# Designing a nanobody against a uracil-DNA glycosylase-like protein

An arginine on a target loop offers a binder both a positive charge to pair with and a long side chain to lean against. It belongs to a bacterial uracil-DNA glycosylase-like domain-containing protein, at a site where helices and loops mix charged and hydrophobic residues.

Target sequence: MRTLPDHLRKGMKLVIGGCNPSVSSVRVGHYYAGRGNEFWPILYESGVVPEPFDYHDDRRVIEFGIGLTDLVKRPTKGVEELKREDFAEGRIVLSQKLEEFAPHVVAFNGKLTYEQFAQRRCKYGIQKELLYGARVYVLPSTSGANNKFKNEKLLHFRKLAKLVAKVEKTREVQAN

Starting nanobody: EVQLVESGGGLVQAGGSLRLSCVASGIIEKNPMQAWYRQPPGNERDWVATIDDDDTDYADSVKGRFTVSRDNAKNTLYLQMNSLEPEDTATYYCWDSWDMIWGQGTLVTVSS

The two are predicted to dock like this:
Amino acid sequence: MRTLPDHLRKGMKLVIGGCNPSVSSVRVGHYYAGRGNEFWPILYESGVVPEPFDYHDDRRVIEFGIGLTDLVKRPTKGVEELKREDFAEGRIVLSQKLEEFAPHVVAFNGKLTYEQFAQRRCKYGIQKELLYGARVYVLPSTSGANNKFKNEKLLHFRKLAKLVAKVEKTREVQAN
Amino acid sequence: EVQLVESGGGLVQAGGSLRLSCVASGIIEKNPMQAWYRQPPGNERDWVATIDDDDTDYADSVKGRFTVSRDNAKNTLYLQMNSLEPEDTATYYCWDSWDMIWGQGTLVTVSS
């Protein structure tokens, strides 16, 4: 089944996990390539990346210590087409990736993504529990289906940028 | 086994109102993201409305006419449909993000 490849390496400062790729993003071959998806503009405007990227640049985020993956790799038109079995398999596979690659911060794009991963309800923002030593942040979804809460989304991505910077600073101090 | 059962569909004249219910049976997680979809005859299923905690959102075609709500004590999701138009004719489905399940649907027919 054709899907998007992971963009991961060991020790990344941030990994962003989406729910699953859209059929349109897989056809294009790039993360968050759907029409109206605000992921790339918000990633720059919030300061998570230092340069304005679009979806053609999705592979380049690794140069800044940022990885991209998905909880479920099966593409659909919308998350509502996914089944419980997709998430059961995805939990196992994503857990293995996060343990292996050991990112410093993991951000989940959407509450549904994190809730299906962790099997618990959550609120947006920093989560109390660590995930294989990583801090966890839950973001509002950036899908283009409805974008009327752009300012709230931007606020959360700014908080994510600050969390990543703080975690990196703390790790530099402890390493010395 | 969680099951979702829609009810409240039927025949209504244009300009009328109808309230759909979606009752969940079994062990229900509190305040999951839930949604209404509809499938017009001979067409694909379209998104109608979503509720997640207290946040609601609507397709442009129903905004201002439809209201999604829920009563967690009764495990029931509602869709209040006002100012109905013939284009609203469809089988309406509820969907639950926690269990990733659909109801069986309830038919709404809006006559002119």

All complexes here are modelled, and the binding outcomes drawn from them are predictions, not measurements. Numbering runs sequentially along each chain, following no antibody scheme. Each variant carries substitutions in the incumbent, the best binder so far, and is judged against it.

1. Does Asn31→Gln/Trp95→Asn/Trp98→Asp improve binding? No, the prediction is a large regression. In the starting binder, Asn31 of CDR1 makes a backbone hydrogen bond with target Arg121. In CDR3, Trp95 rests on target Glu80, while Trp98 lies against target Glu115, Gln119 and Arg120. The variant cannot be placed reliably. Losing broad aromatic surfaces is a plausible cause, though no single substitution can be blamed.

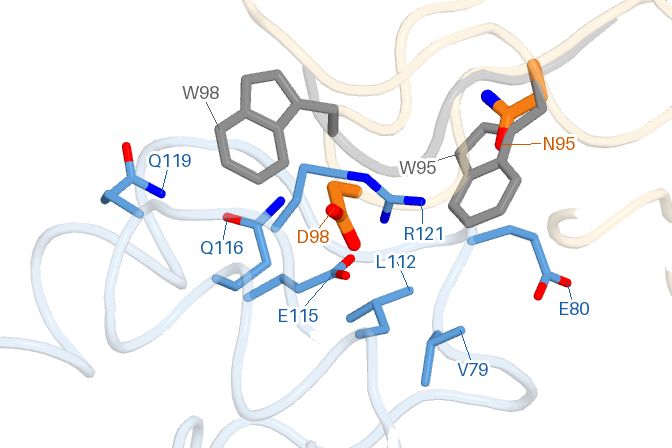
Trp98→Asp and Trp95→Asn are laid onto the earlier pose near target Glu80, Glu115 and Gln119, with old side chains gray, new ones orange and target residues blue. Throughout, dashed lines are the polar contacts of just the one model drawn; only those that persist from model to model count as bonds in the text.

2. What does Asp52→Glu do to affinity? Predicted affinity falls sharply. Binder Asp52, in CDR2, forms a salt bridge with target Lys111, and with glutamate no convincing complex emerges. Since the charge is unchanged, the extra methylene seems hard to accommodate in this version of the binder.

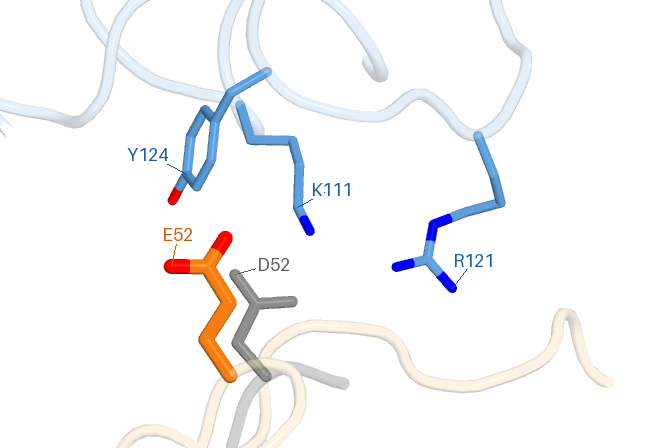
Asp52→Glu is shown with target Lys111, Arg121 and Tyr124.

3. Would Glu29→Pro disrupt binding? No, modelled binding looks undisturbed. Proline at this CDR1 position leans on target Arg121 just as glutamate does, suggesting that the contact needs no negative charge. The starting design remains the incumbent.

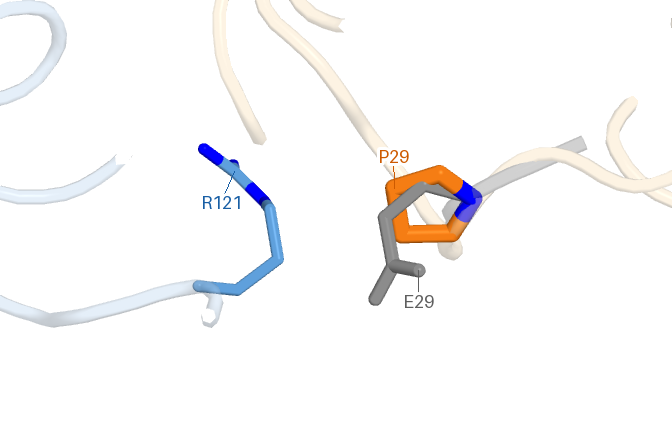
Glu29→Pro appears beside target Arg121.

4. Which way does binding move with Asp52→Thr/Asp53→Phe/Met100→Gly? Steeply downward, by prediction. In the incumbent, both CDR2 aspartates pair with target Lys111, and Asp53 also reaches target Arg121 and Lys123. Binder Met100, in CDR3, nestles against target Leu82, Lys83, Arg84 and Phe87. The variant has no dependable pose, which could reflect the lost charges, the lost hydrophobic packing or both.

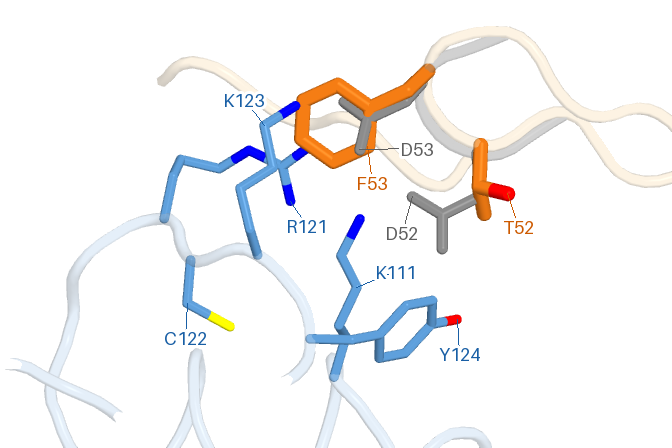
Asp53→Phe and Asp52→Thr are overlaid on the earlier pose with target Lys111, Arg121 and Lys123.

5. Is Ser97→Val/Asp99→Arg at least as good as the incumbent? No, its computed binding falls short. In CDR3, valine keeps serine's contact with target Leu112 but loses the backbone hydrogen bond to target Gln116. Arginine gains a backbone hydrogen bond with target Arg84, which aspartate only grazes. Elsewhere, target Arg121 switches its salt bridge from binder Asp53 to Glu29, and binder Met33 and Trp98 lose their packing against target Leu112 and Arg120, respectively. The losses apparently outweigh the gains.

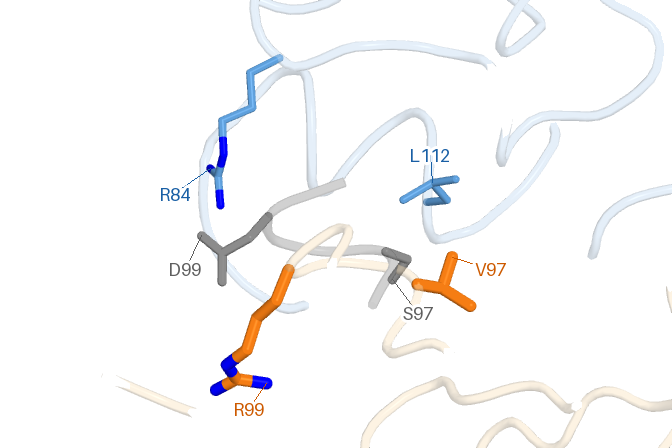
Ser97→Val and Asp99→Arg are drawn with target Arg84 and Leu112.

6. Does Pro32→Val represent an improvement? Yes, binding is predicted to improve. Proline in CDR1 only brushes target Arg121, whereas valine settles against it. The branched side chain probably suits the hydrocarbon stretch of the arginine, and removing proline may also relax the loop. This variant becomes the incumbent.

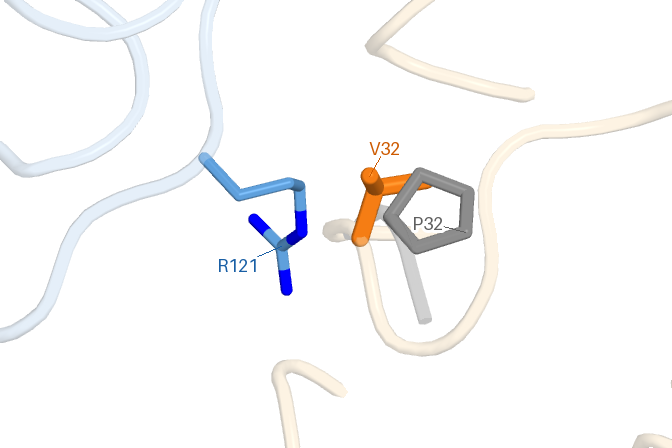
Pro32→Val appears with target Arg121.

7. How does Asp52→Glu affect affinity with Val32 in the binder? Computed affinity decreases. The salt bridge to target Lys111 disappears, and the longer acid sits near target Glu115. Binder Asp55 also approaches target Glu152, while binder Met100 slips off target Lys83. Trading an attraction for like-charge neighbours is a likely cost.

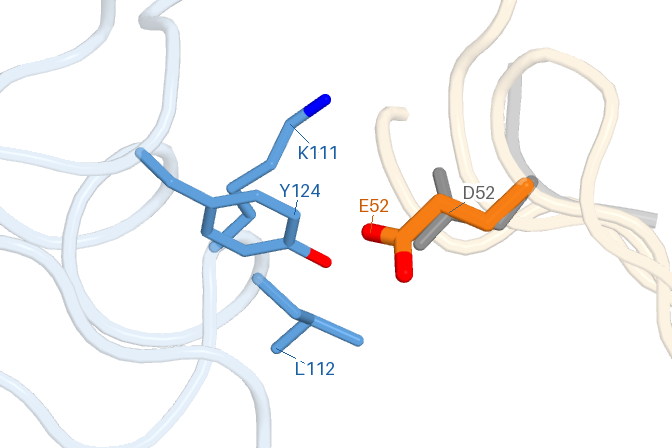
Asp52→Glu is seen among target Lys111, Leu112 and Tyr124.

8. Would Asp55→Asn disturb binding? No, predicted binding is about the same. Neither residue at this CDR2 position makes lasting contact with the target, which may be why removing the charge matters little. The incumbent keeps Asp55.

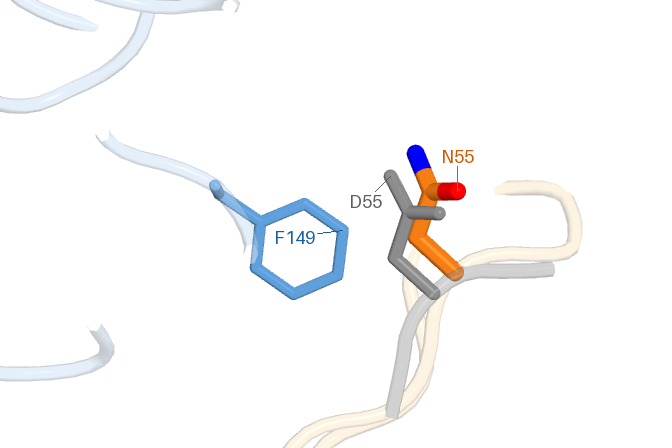
Asp55→Asn is shown with target Phe149.

9. In which direction does Ser97→His shift binding? Far downward, in the model. Binder Ser97 fits against target Leu112 and shares a backbone hydrogen bond with target Gln116, but histidine leaves no trustworthy pose. Together with the earlier valine-containing variant, this suggests there is room only for a small side chain.

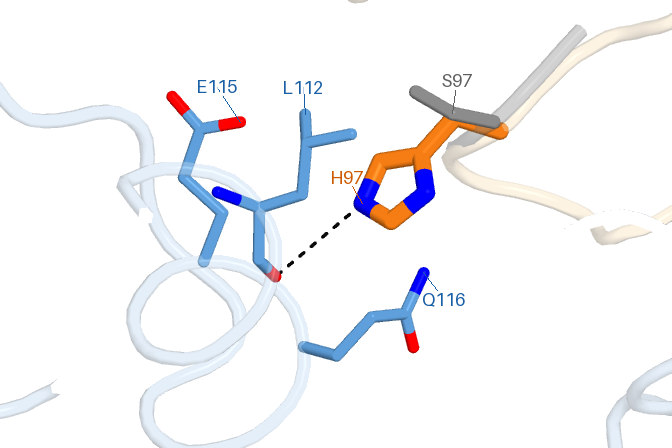
Ser97→His is drawn with target Leu112, Glu115 and Gln116.

10. Does Glu29→Ser/Asp57→Asn clear the bar set by the incumbent? Yes, and it is predicted to surpass it. Serine gives up most of glutamate's contact with target Arg121. In CDR2, Asp57 only skims target Asn146 and Lys148, whereas asparagine hydrogen-bonds to Asn146. An amide can donate as well as accept a hydrogen bond, which may explain the gain, although neither substitution is tested alone. Both are carried forward.

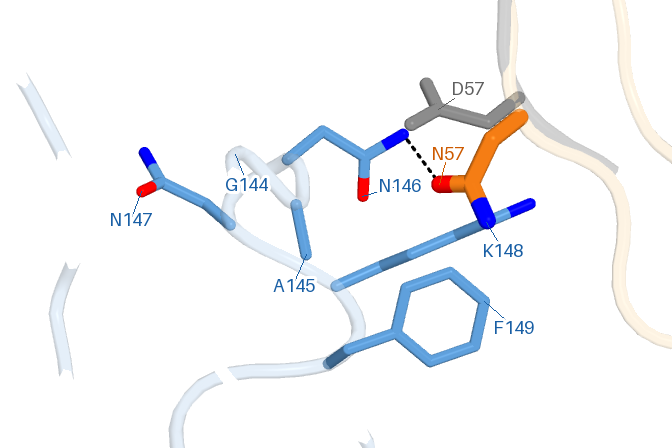
Asp57→Asn appears with target Asn146, Lys148 and their neighbours.

11. Is Trp98→Ser/Met100→Ile an improvement? No, modelled binding regresses severely. The incumbent's Trp98 spreads across target Glu115, Gln119, Arg120 and Arg121, with a backbone hydrogen bond to Gln116, and its Met100 fits the target patch around Leu82 and Phe87. The variant finds no reliable placement. Serine cannot cover what an indole covers, and branched isoleucine may fit less well than flexible methionine, but their effects cannot be separated.

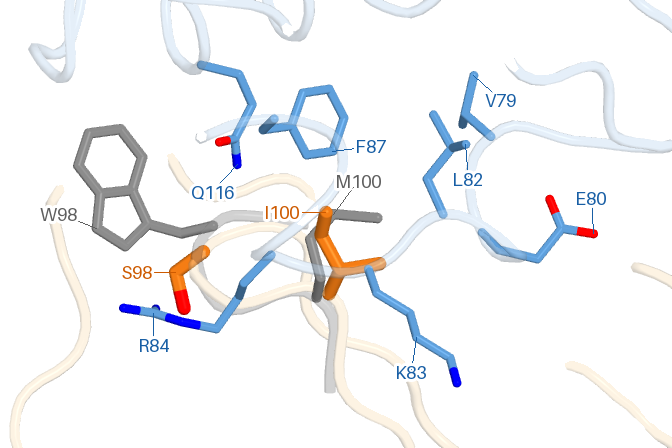
Met100→Ile and Trp98→Ser are superimposed on the earlier pose with target Leu82, Arg84, Phe87 and Gln116.

12. What effect does Ser29→Glu/Asp52→Glu have on affinity? None is discernible in the prediction. Binder residue 29 hardly meets target Arg121 either way. Binder Glu52 replaces the salt bridge to target Lys111 with simple packing and lies near the like charge of target Glu115. The contacts do not explain why this is now tolerated. The incumbent stands.

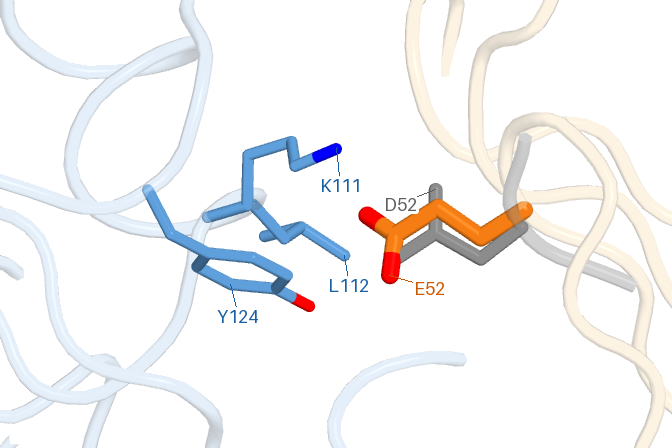
Asp52→Glu is pictured with target Lys111, Leu112 and Tyr124.

13. Would Lys30→Gln/Met33→Arg/Asp52→Glu disrupt binding? No, it is predicted to enhance it. In CDR1, glutamine preserves lysine's backbone hydrogen bond with target Arg121. Methionine only grazes target Leu112, and arginine lightly touches both that residue and target Val79. Binder Glu52 again trades its salt bridge for packing on target Lys111, near Glu115. These contacts offer no clear reason for the gain, so credit belongs to the whole set, which enters the incumbent.

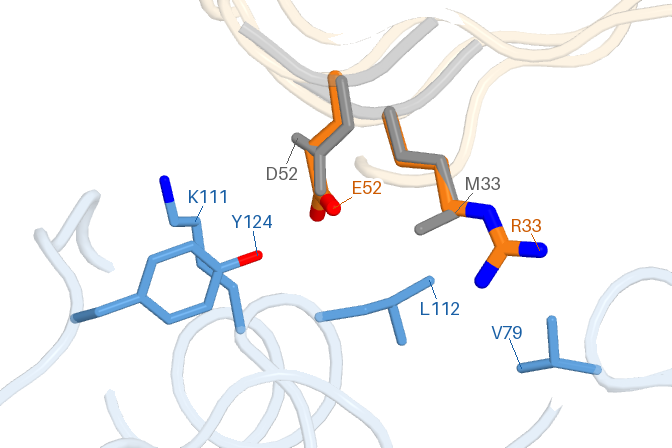
Asp52→Glu and Met33→Arg are shown with target Val79, Lys111, Leu112 and Tyr124.

14. Where does Glu52→Leu take binding? Sharply downward, according to the prediction. Binder Glu52 lies along target Lys111 near Glu115, so leucine might seem to keep the packing while relieving repulsion. Yet no credible complex forms. Beside that lysine, an acidic or at least polar side chain appears to be needed.

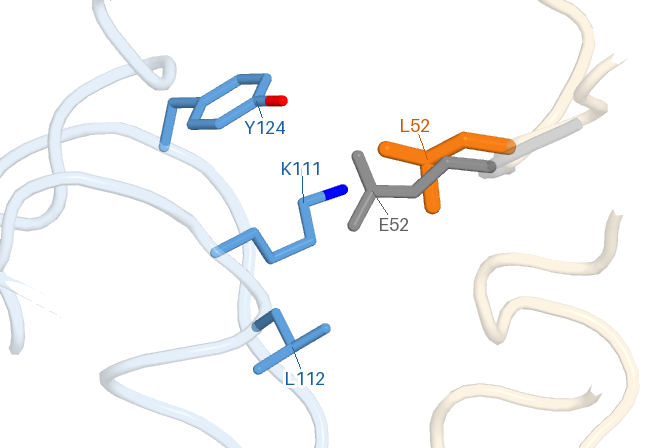
Glu52→Leu appears among target Lys111, Leu112 and Tyr124.

15. Does Gln30→Phe/Arg33→Lys at least match the incumbent? No, it is expected to bind less well. Phenylalanine retains the backbone hydrogen bond with target Arg121, while lysine keeps a faint touch on target Leu112 but none on Val79. Binder Trp98 also loses its packing against target Glu115, so these CDR1 substitutions may act indirectly, by unsettling CDR3.

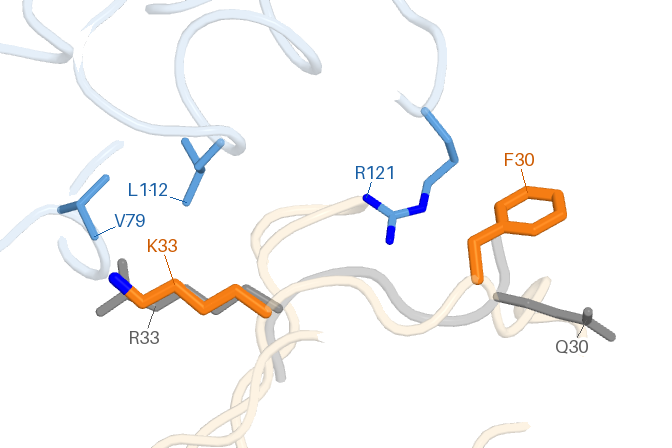
Gln30→Phe and Arg33→Lys are drawn with target Val79, Leu112 and Arg121.

16. How does affinity respond to Asp55→Glu? Computed affinity shows no discernible change. In this incumbent Asp55 rests against target Phe149, whereas glutamate instead lies near the like-charged target Glu152. The exchange looks unfavorable, so its neutral outcome suggests a peripheral position. The binder keeps Asp55.

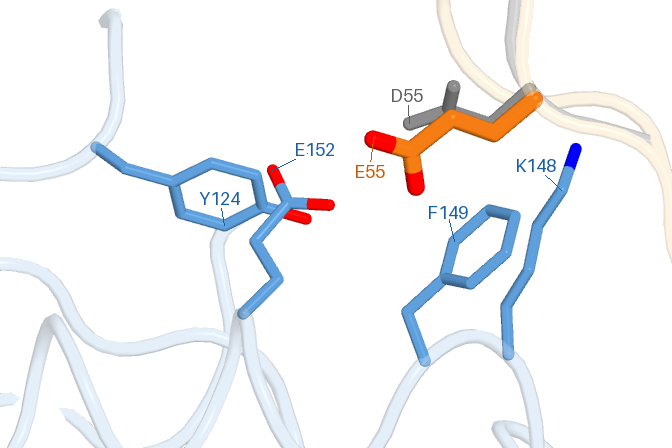
Asp55→Glu is shown with target Phe149 and Glu152.

The best design overall is variant 13, which differs from the start by Glu29→Ser/Lys30→Gln/Pro32→Val/Met33→Arg/Asp52→Glu/Asp57→Asn. It is predicted to bind far better than the starting nanobody, with a confidently modelled interface.

Final sequence: EVQLVESGGGLVQAGGSLRLSCVASGIISQNVRQAWYRQPPGNERDWVATIEDDDTNYADSVKGRFTVSRDNAKNTLYLQMNSLEPEDTATYYCWDSWDMIWGQGTLVTVSS

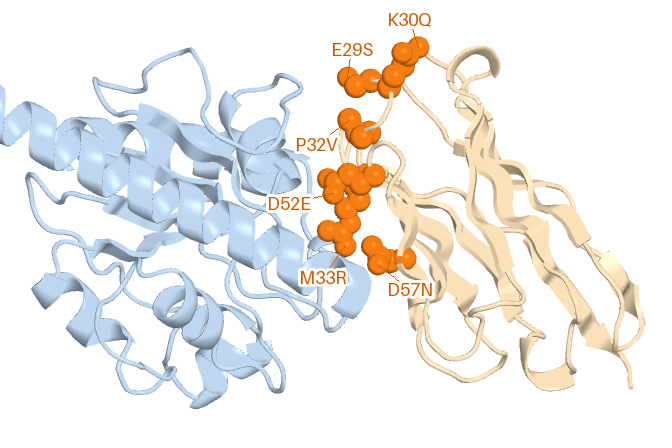
The whole final complex shows the target in pale blue, the binder in pale orange and side chains that differ from the start as orange spheres.

What, then, does this target want from a binder? The predictions favor large hydrophobic side chains in CDR3: Trp95 on target Val79 and Glu80, Trp98 across target Glu115 and Gln119 to Arg121, and Met100 by target Leu82 and Phe87. Between them, a small Ser97 fits beside target Leu112 and Gln116. The framework's Tyr37 and Trp102 meet target Glu80, and its Glu44 pairs with target Lys77, though these go untested.

Around target Arg121, the models favor backbone hydrogen bonds from binder residues 30 and 31, valine packing at 32 and an acid at 53, which also pairs with target Lys111. An amide at binder position 57 appears to suit target Asn146. Binder position 52 fares best as an acid, with glutamate acceptable only in some sequence contexts. The predictions argue against stripping those CDR2 acids, crowding position 97, or combining substitutions that shrink the large CDR3 side chains.